# Mutating a nanobody against a Bacteroidota four-helix bundle protein

Target, a four-helix bundle protein from Bacteroidota: MSCIFYTSQIKRAADSVVLNIAEGSTGQTKPVFKQFLGYSLRSAIEVVSCLFIAKKRDYLKQDQFSQLYSDYEILVKMITTLRNSLN

Starting nanobody (VHH): QVQLVESGGGLVQAGGSLRLSCAASGFTFSNYIMAWFRRAPGKEREFVAAIIWANGLAFYTDSVKGRFTISRDHAKNTVSLQMNSLRPEDTAVYYCAALGPEDTGGLSGTRFYWGQGTRVTVSA

In silico complex, binder last:
Amino acid sequence: MSCIFYTSQIKRAADSVVLNIAEGSTGQTKPVFKQFLGYSLRSAIEVVSCLFIAKKRDYLKQDQFSQLYSDYEILVKMITTLRNSLN
Amino acid sequence: QVQLVESGGGLVQAGGSLRLSCAASGFTFSNYIMAWFRRAPGKEREFVAAIIWANGLAFYTDSVKGRFTISRDHAKNTVSLQMNSLRPEDTAVYYCAALGPEDTGGLSGTRFYWGQGTRVTVSA
Repeated sequence: MSCIFYTSQIKRAADSVVLNIAEGSTGQTKPVFKQFLGYSLRSAIEVVSCLFIAKKRDYLKQDQFSQLYSDYEILVKMITTLRNSLN
Repeated sequence: QVQLVESGGGLVQAGGSLRLSCAASGFTFSNYIMAWFRRAPGKEREFVAAIIWANGLAFYTDSVKGRFTISRDHAKNTVSLQMNSLRPEDTAVYYCAALGPEDTGGLSGTRFYWGQGTRVTVSA
């Protein structure tokens, strides 16, 4: 599996994080918004999974991996905070 | 490329107010999420507030609810954080962040873009 394929999958999953937040926020009830935030969290986990695989296969340098992983930990915390605020 | 420039930090007495500003450039679509994070001395970076650019929906960490207000200005392409009733525990470097679906630079375009931070010091 090529570096280009992993880069494309990471970008697709990352875009899904933001698009699910945006879609869930537009004209939805609180339970429906929470559901879209759940989809967003799953997409963020997909990004993290792809990062580990890409690092293990030497498609990412250690500093790229560390930076992206740290950003996605922060992102998961933010989305979780938003989800919890809708209880 | 997305660039974020924070301003408005400084020294303020407890109970006072500050308004932070973040000028954003390089955005080309309306589904970005803009956020403020902070890092207190000896602590990890923590979430403060976020706003969904398109619809203005804002959310906050519990410790700042009722005291801080995040807002955005479409015309100026800025995000602001109005911080009222400041406490010494709000002392930190405050970072503006953006998350968007548009890729402006390889893998790095799929993560938070961070500003360099602005220091806020709240004295007792």

The site is mostly helical. The binder's CDR3 lies across target Thr7, Ile10, Ala14, Val18 and Leu75, while CDR1 and CDR2 meet target Ile21, with CDR2 reaching Ser25 and Phe33. Framework aromatics cover target Asp71, Ile74 and Met78. Numbering is sequential along each chain, not an antibody scheme.

All structures and binding outcomes here are computed, and none has been measured. Each candidate is built on and compared with the best design so far, which I call the template.

## 1. F112I

Binder Phe112, in CDR3, rests against target Ile74, Leu75 and Met78. Applied to this binder, F112I is predicted to improve binding. Ile112 instead contacts target Asp71 and hydrogen-bonds to it through the backbone, so the smaller side chain may let the main chain settle closer. This becomes the template.

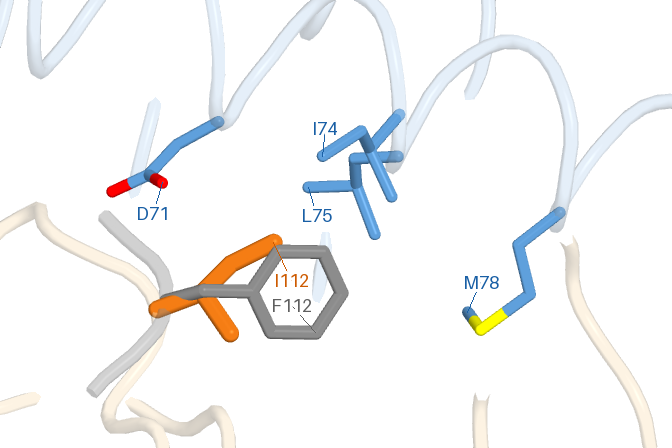
F112I beside target Asp71, Ile74, Leu75 and Met78, with the old side chain gray, the new one orange and target residues blue. Only one of the repeated predictions is pictured each time, with dashes for its possible hydrogen bonds; the text counts only contacts that most of the models share.

## 2. P101F

In CDR3, Pro101 touches target Asp15 and Val18. Should the binder carry P101F, its affinity is expected to hold about steady. Phe101 keeps only the Asp15 contact, so the larger ring apparently finds no extra surface to cover. The template stays.

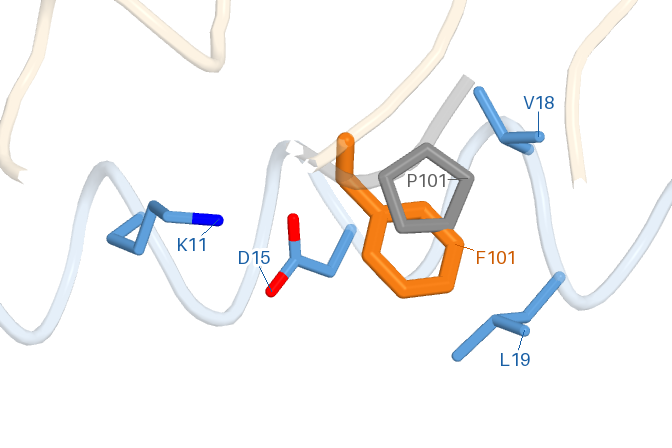
P101F near target Lys11, Asp15, Val18 and Leu19.

## 3. N55D/G100A/L107I

CDR2's Asn55 hydrogen-bonds to target Ser25. In CDR3, Gly100 grazes target Val18, and Leu107 sits against target Thr7, Ile10 and Leu68. By the model's reckoning, this candidate binds more weakly than the template.

Asp55 keeps its hydrogen bond, but Ala100 and Ile107 make no lasting contact. Losing the leucine's hydrophobic packing is a plausible cause, though it isn't isolated.

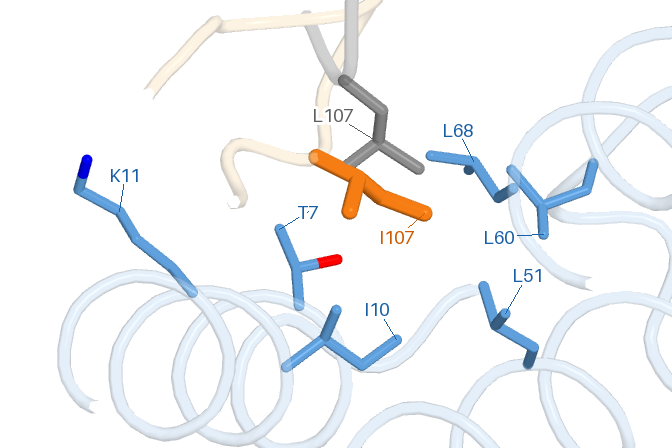
L107I among target Thr7, Ile10, Leu60 and Leu68.

## 4. L57Y/L107R/I112N

CDR2's Leu57 leans on target Ser25, binder Leu107 on the patch around target Ile10, and binder Ile112 on target Asp71. Together, these mutations are predicted to be severely detrimental. The complex cannot be placed reliably, leaving no contacts to interpret. Putting arginine's charge at a hydrophobic patch is one suspect.

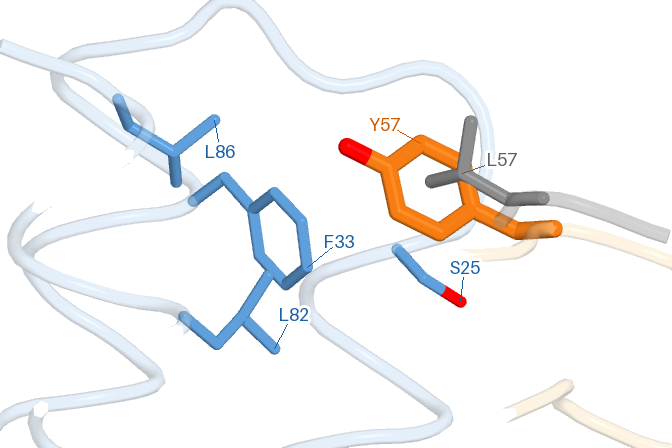
L57Y with target Ser25, Phe33, Leu82 and Leu86.

## 5. I112V

Binder Ile112 holds target Asp71 by packing and a backbone hydrogen bond. With valine there, predicted affinity falls sharply. Val112 touches target Asp71 and Leu75, but the hydrogen bond disappears and the binder shifts, losing contacts at target Ile10, Lys11 and Phe33. A single methyl group seems to help seat the whole interface.

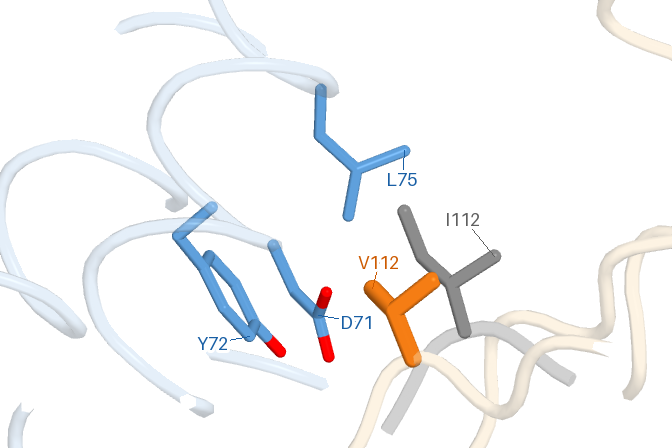
I112V beside target Asp71, Tyr72 and Leu75.

## 6. G100M/G106K/R111Y

Within CDR3, Gly100 brushes target Val18, the Gly106 backbone hydrogen-bonds to target Lys11, and Arg111 lies against target Gln67. The model rates this candidate a weaker binder than the template.

Tyr111 spreads over target Ala14, Val17, Val18, Tyr72 and Leu75, but the binder's backbone bonds to Lys11 and Asp71 are gone. The tyrosine may displace its neighbors, and binder Lys106 may repel target Lys11.

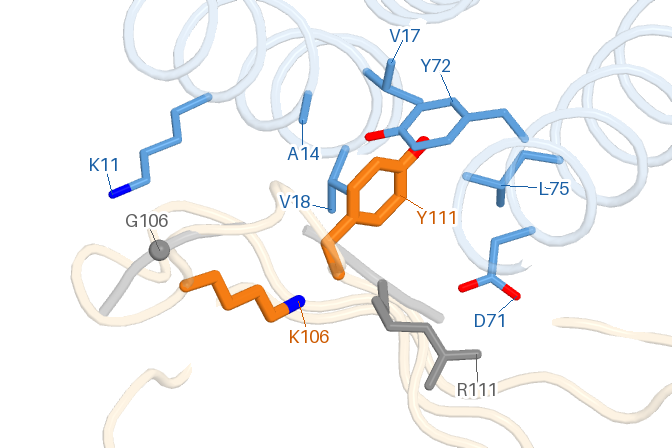
R111Y and G106K with target Lys11, Ala14, Val18, Tyr72 and Leu75.

## 7. T110L

CDR3's Thr110 contacts target Lys11 and Ala14, and its backbone hydrogen-bonds to target Tyr72. On this template, T110L is predicted to harm binding greatly. Leu110 turns to target Ile10 and Leu68 and loses the hydrogen bond, while binder Leu107 loses touch with Ile10. In this loop, the two leucines may compete for space.

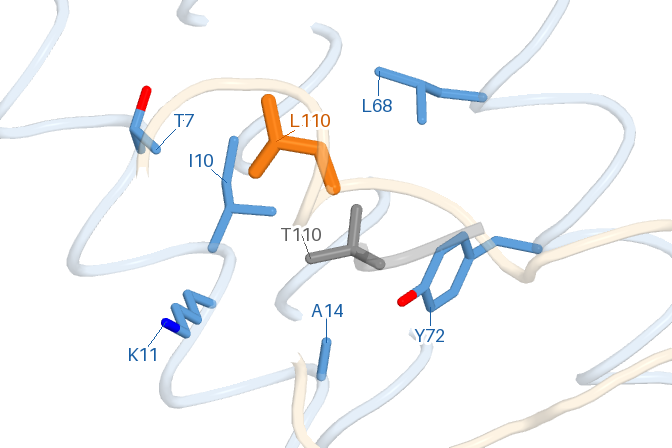
T110L among target Ile10, Lys11, Ala14, Leu68 and Tyr72.

## 8. P101V/T110F/R111S

Binder Pro101 meets target Asp15 and Val18; binder Thr110 meets Lys11, Ala14 and Tyr72; and binder Arg111 meets Gln67. Should the binder carry all three mutations, its computed affinity drops.

Val101 keeps proline's partners, Ser111 disengages, and Phe110 covers target Ala14, Asp71, Tyr72 and Leu75. The backbone bonds to Asp71 and Tyr72 both vanish, perhaps because the ring props the loop away.

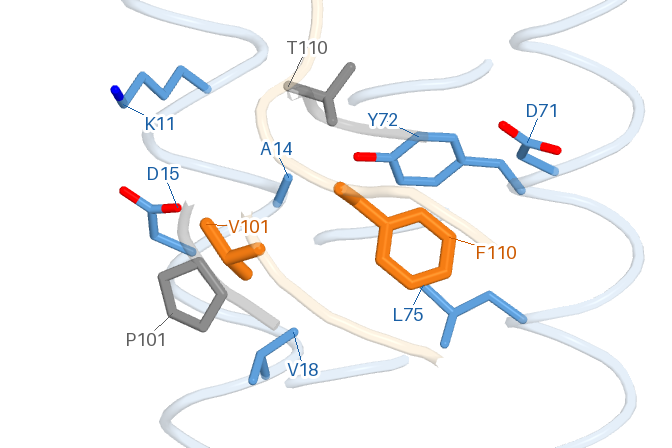
T110F and P101V with target Ala14, Asp15, Val18, Asp71 and Tyr72.

## 9. I52P/G100Q/I112F

CDR2's Ile52 skims target Ile21 and Ser25, binder Gly100 skims Val18, and binder Ile112 engages Asp71. This candidate is modelled as weaker than the template. Phe112 adds packing against target Ile74 and Leu75 but lacks the backbone bond, and binder Asn55 and Leu57 release target Ser25. Either loss could be responsible.

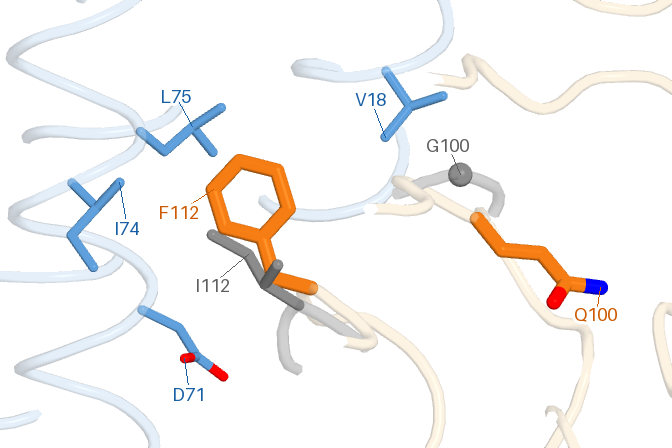
I112F and G100Q with target Val18, Asp71, Ile74 and Leu75.

## 10. T110V

Binder Thr110, against target Lys11 and Ala14, has its hydroxyl exchanged for a methyl. The mutation is predicted to be strongly detrimental. Val110 keeps target Ala14 and the backbone bond to Tyr72 but loses Lys11, and binder Phe59 leaves target Phe33. These modest changes don't explain so large a drop.

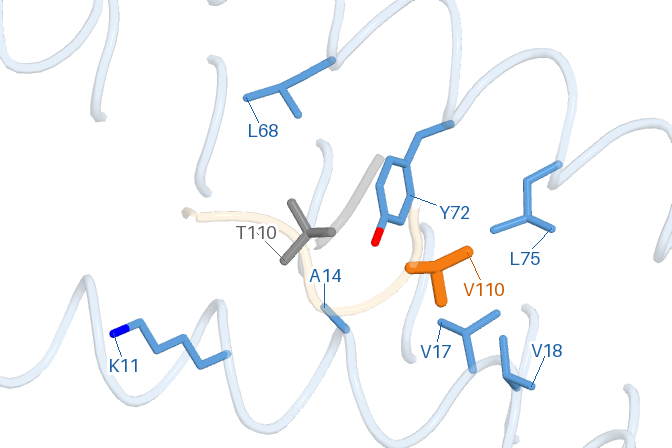
T110V among target Lys11, Ala14, Val18 and Tyr72.

## 11. I33M/I52L/T110M

CDR1's Ile33 covers target Val18 and Ile21, binder Ile52 lightly touches Ile21 and Ser25, and binder Thr110 engages Lys11, Ala14 and Tyr72. With these mutations, expected affinity falls steeply. No dependable binding geometry emerges. All three replace β-branched residues with more flexible ones, which might loosen the loops, but that is a guess.

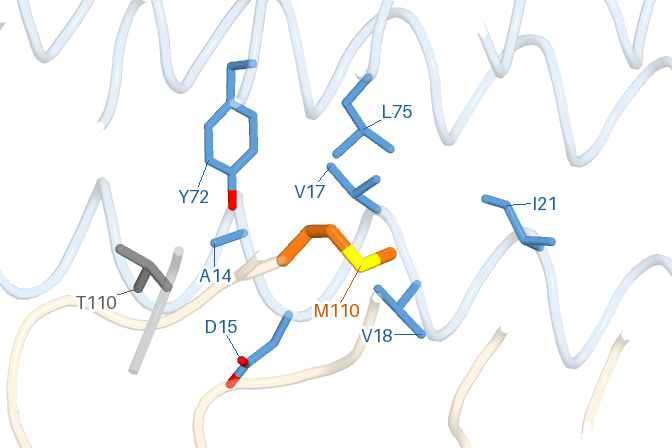
T110M, laid onto the template's pose, near target Ala14, Val18, Tyr72 and Leu75.

## 12. L107I/T110L/I112F

These CDR3 residues span the site: Leu107 around target Ile10, Thr110 at target Lys11, Ala14 and Tyr72, and Ile112 at target Asp71. By the model's reckoning, the candidate is a weaker binder.

Both backbone bonds survive, Ile107 touches target Ile10 and Leu60, and Leu110 and Phe112 pack broadly. Position 110 does lose target Lys11, and binder Arg111 loses target Gln67, but the contacts give no clear explanation.

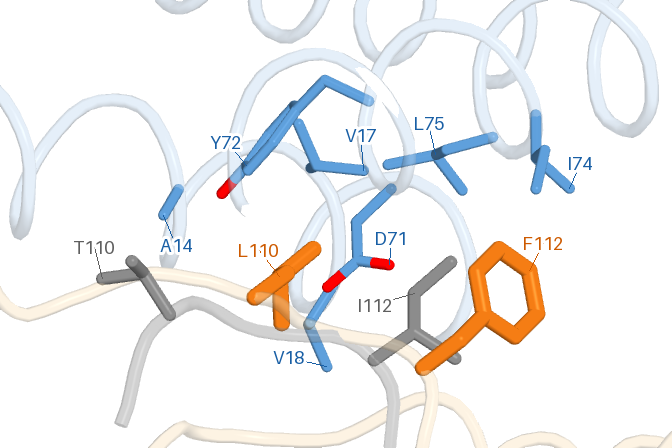
T110L and I112F with target Ala14, Val18, Asp71, Tyr72 and Leu75.

## 13. L57N

CDR2's Leu57 rests on target Ser25, at the end of a helix. L57N is predicted to benefit binding. Asn57 hydrogen-bonds to the Ser25 backbone, and binder Ile52 gains target Ala22, although binder Asn55 gives up its own Ser25 bond. Helix ends expose unpaired backbone groups, which probably suit a small amide better than a hydrocarbon. This is the new template.

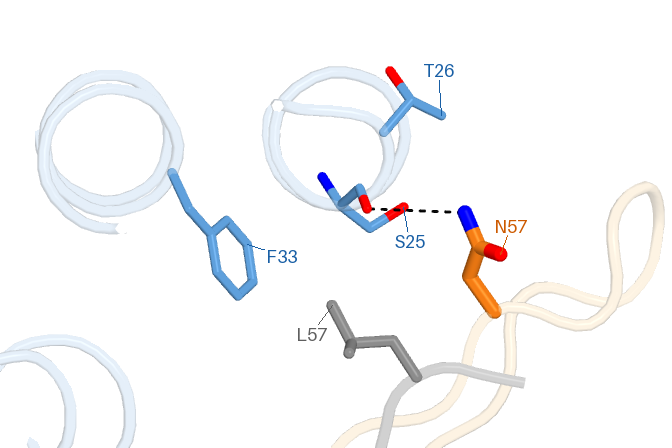
L57N beside target Ser25, Thr26 and Phe33.

## 14. N57F/P101R/I112F

Binder Asn57 bonds to target Ser25, binder Pro101 touches Asp15, and binder Ile112 engages Asp71 and Leu75. Should the binder carry this set, its predicted affinity declines.

Arg101 forms a salt bridge with target Asp15, and Phe57 reaches target Phe33 and Leu82. However, the binder shifts, and positions 57 and 112 lose their hydrogen bonds, which likely outweighs those gains.

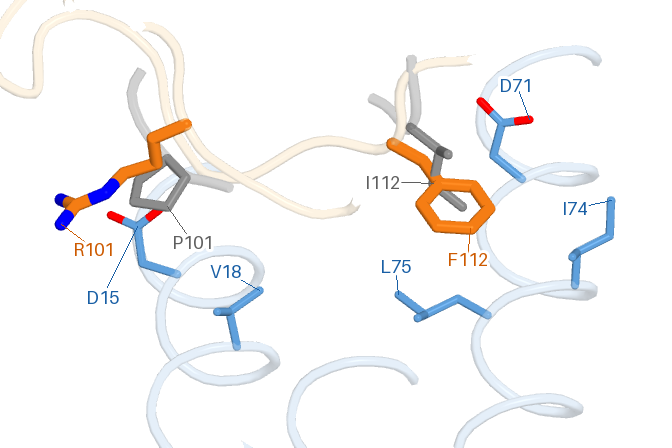
I112F and P101R with target Asp15, Val18, Asp71 and Leu75.

## 15. N31S/G100A/R111K

CDR1's Asn31 touches target Leu19, binder Gly100 grazes Val18, and binder Arg111 hydrogen-bonds to Gln67. The model makes this a weaker binder than the template. Ser31 only brushes target Val18, Ala100 and Lys111 have no stable partner, and binder Gly106 and Thr110 let go of target Lys11. Several small losses may be adding up.

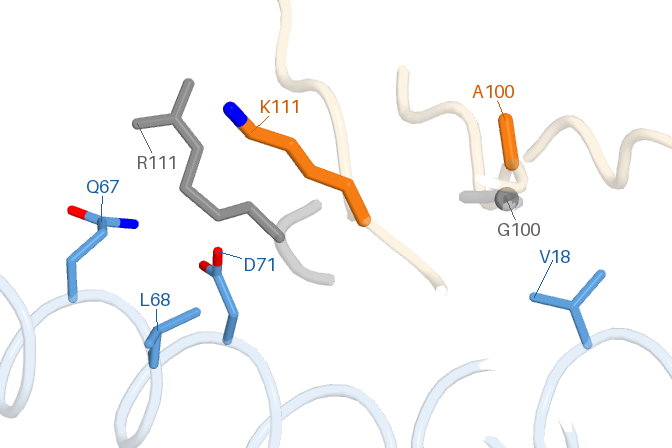
R111K and G100A with target Val18, Gln67, Leu68 and Asp71.

## 16. I52P/P101V/T110L

Binder Ile52 contacts target Ala22, binder Pro101 contacts Asp15, and binder Thr110 engages Lys11, Ala14 and Tyr72. Applied together, these mutations are predicted to improve binding, and they are carried forward.

Pro52 keeps target Ala22, and Val101 covers target Lys11, Ala14 and Asp15. Leu110 meets target Ile10 and Lys11 while retaining the Tyr72 bond. The backbones of binder Glu102 and Asp103 also gain bonds to Lys11.

T110L alone is predicted to be very harmful on the earlier template, so context matters. Perhaps replacing Pro101 lets CDR3 rearrange around the leucine, but no single mutation can take the credit.

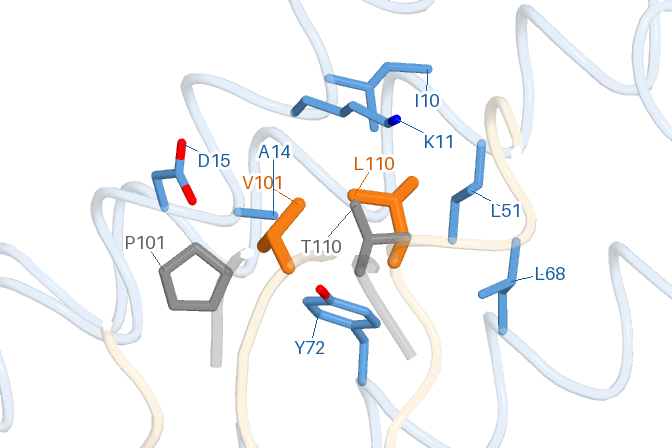
T110L and P101V with target Ile10, Lys11, Ala14, Asp15 and Tyr72.

## What this target wants

Candidate 16 is the best overall. It carries I52P/L57N/P101V/T110L/F112I and is predicted to bind far better than the start, with a confidently modelled interface.

Final sequence: QVQLVESGGGLVQAGGSLRLSCAASGFTFSNYIMAWFRRAPGKEREFVAAIPWANGNAFYTDSVKGRFTISRDHAKNTVSLQMNSLRPEDTAVYYCAALGVEDTGGLSGLRIYWGQGTRVTVSA

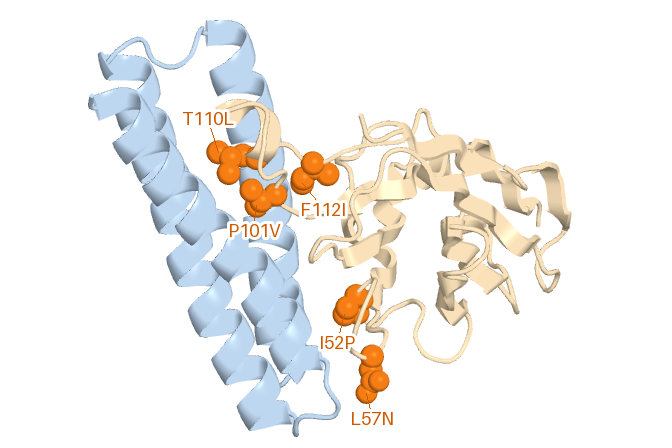
The whole final complex, with the target pale blue, the binder pale orange and side chains that differ from the start as orange spheres.

The predictions favor hydrophobic packing secured by backbone hydrogen bonds. Binder Ile33 and Leu99 supply aliphatic contacts to target Val18, Ile21, Leu75 and Met78. Binder Phe37, Phe47, Phe59 and Trp114 supply aromatic contacts around target Phe33, Ile74, Met78 and Leu82, and binder Glu44 pairs with target Lys77.

In CDR2, they favor a small amide at 57 for target Ser25. In CDR3, they favor isoleucine at 112, leucine at 107 and a backbone that reaches target Lys11, Asp71 and Tyr72. Leucine at 110 is favored only alongside binder Pro52, Asn57 and Val101; otherwise threonine fares best.

They argue against valine at 110 or 112, and against adding aromatic bulk at the cost of hydrogen bonds. Binder Gly100, Gly106, Leu107 and Arg111 look safest left alone, though that evidence comes only from combined mutations.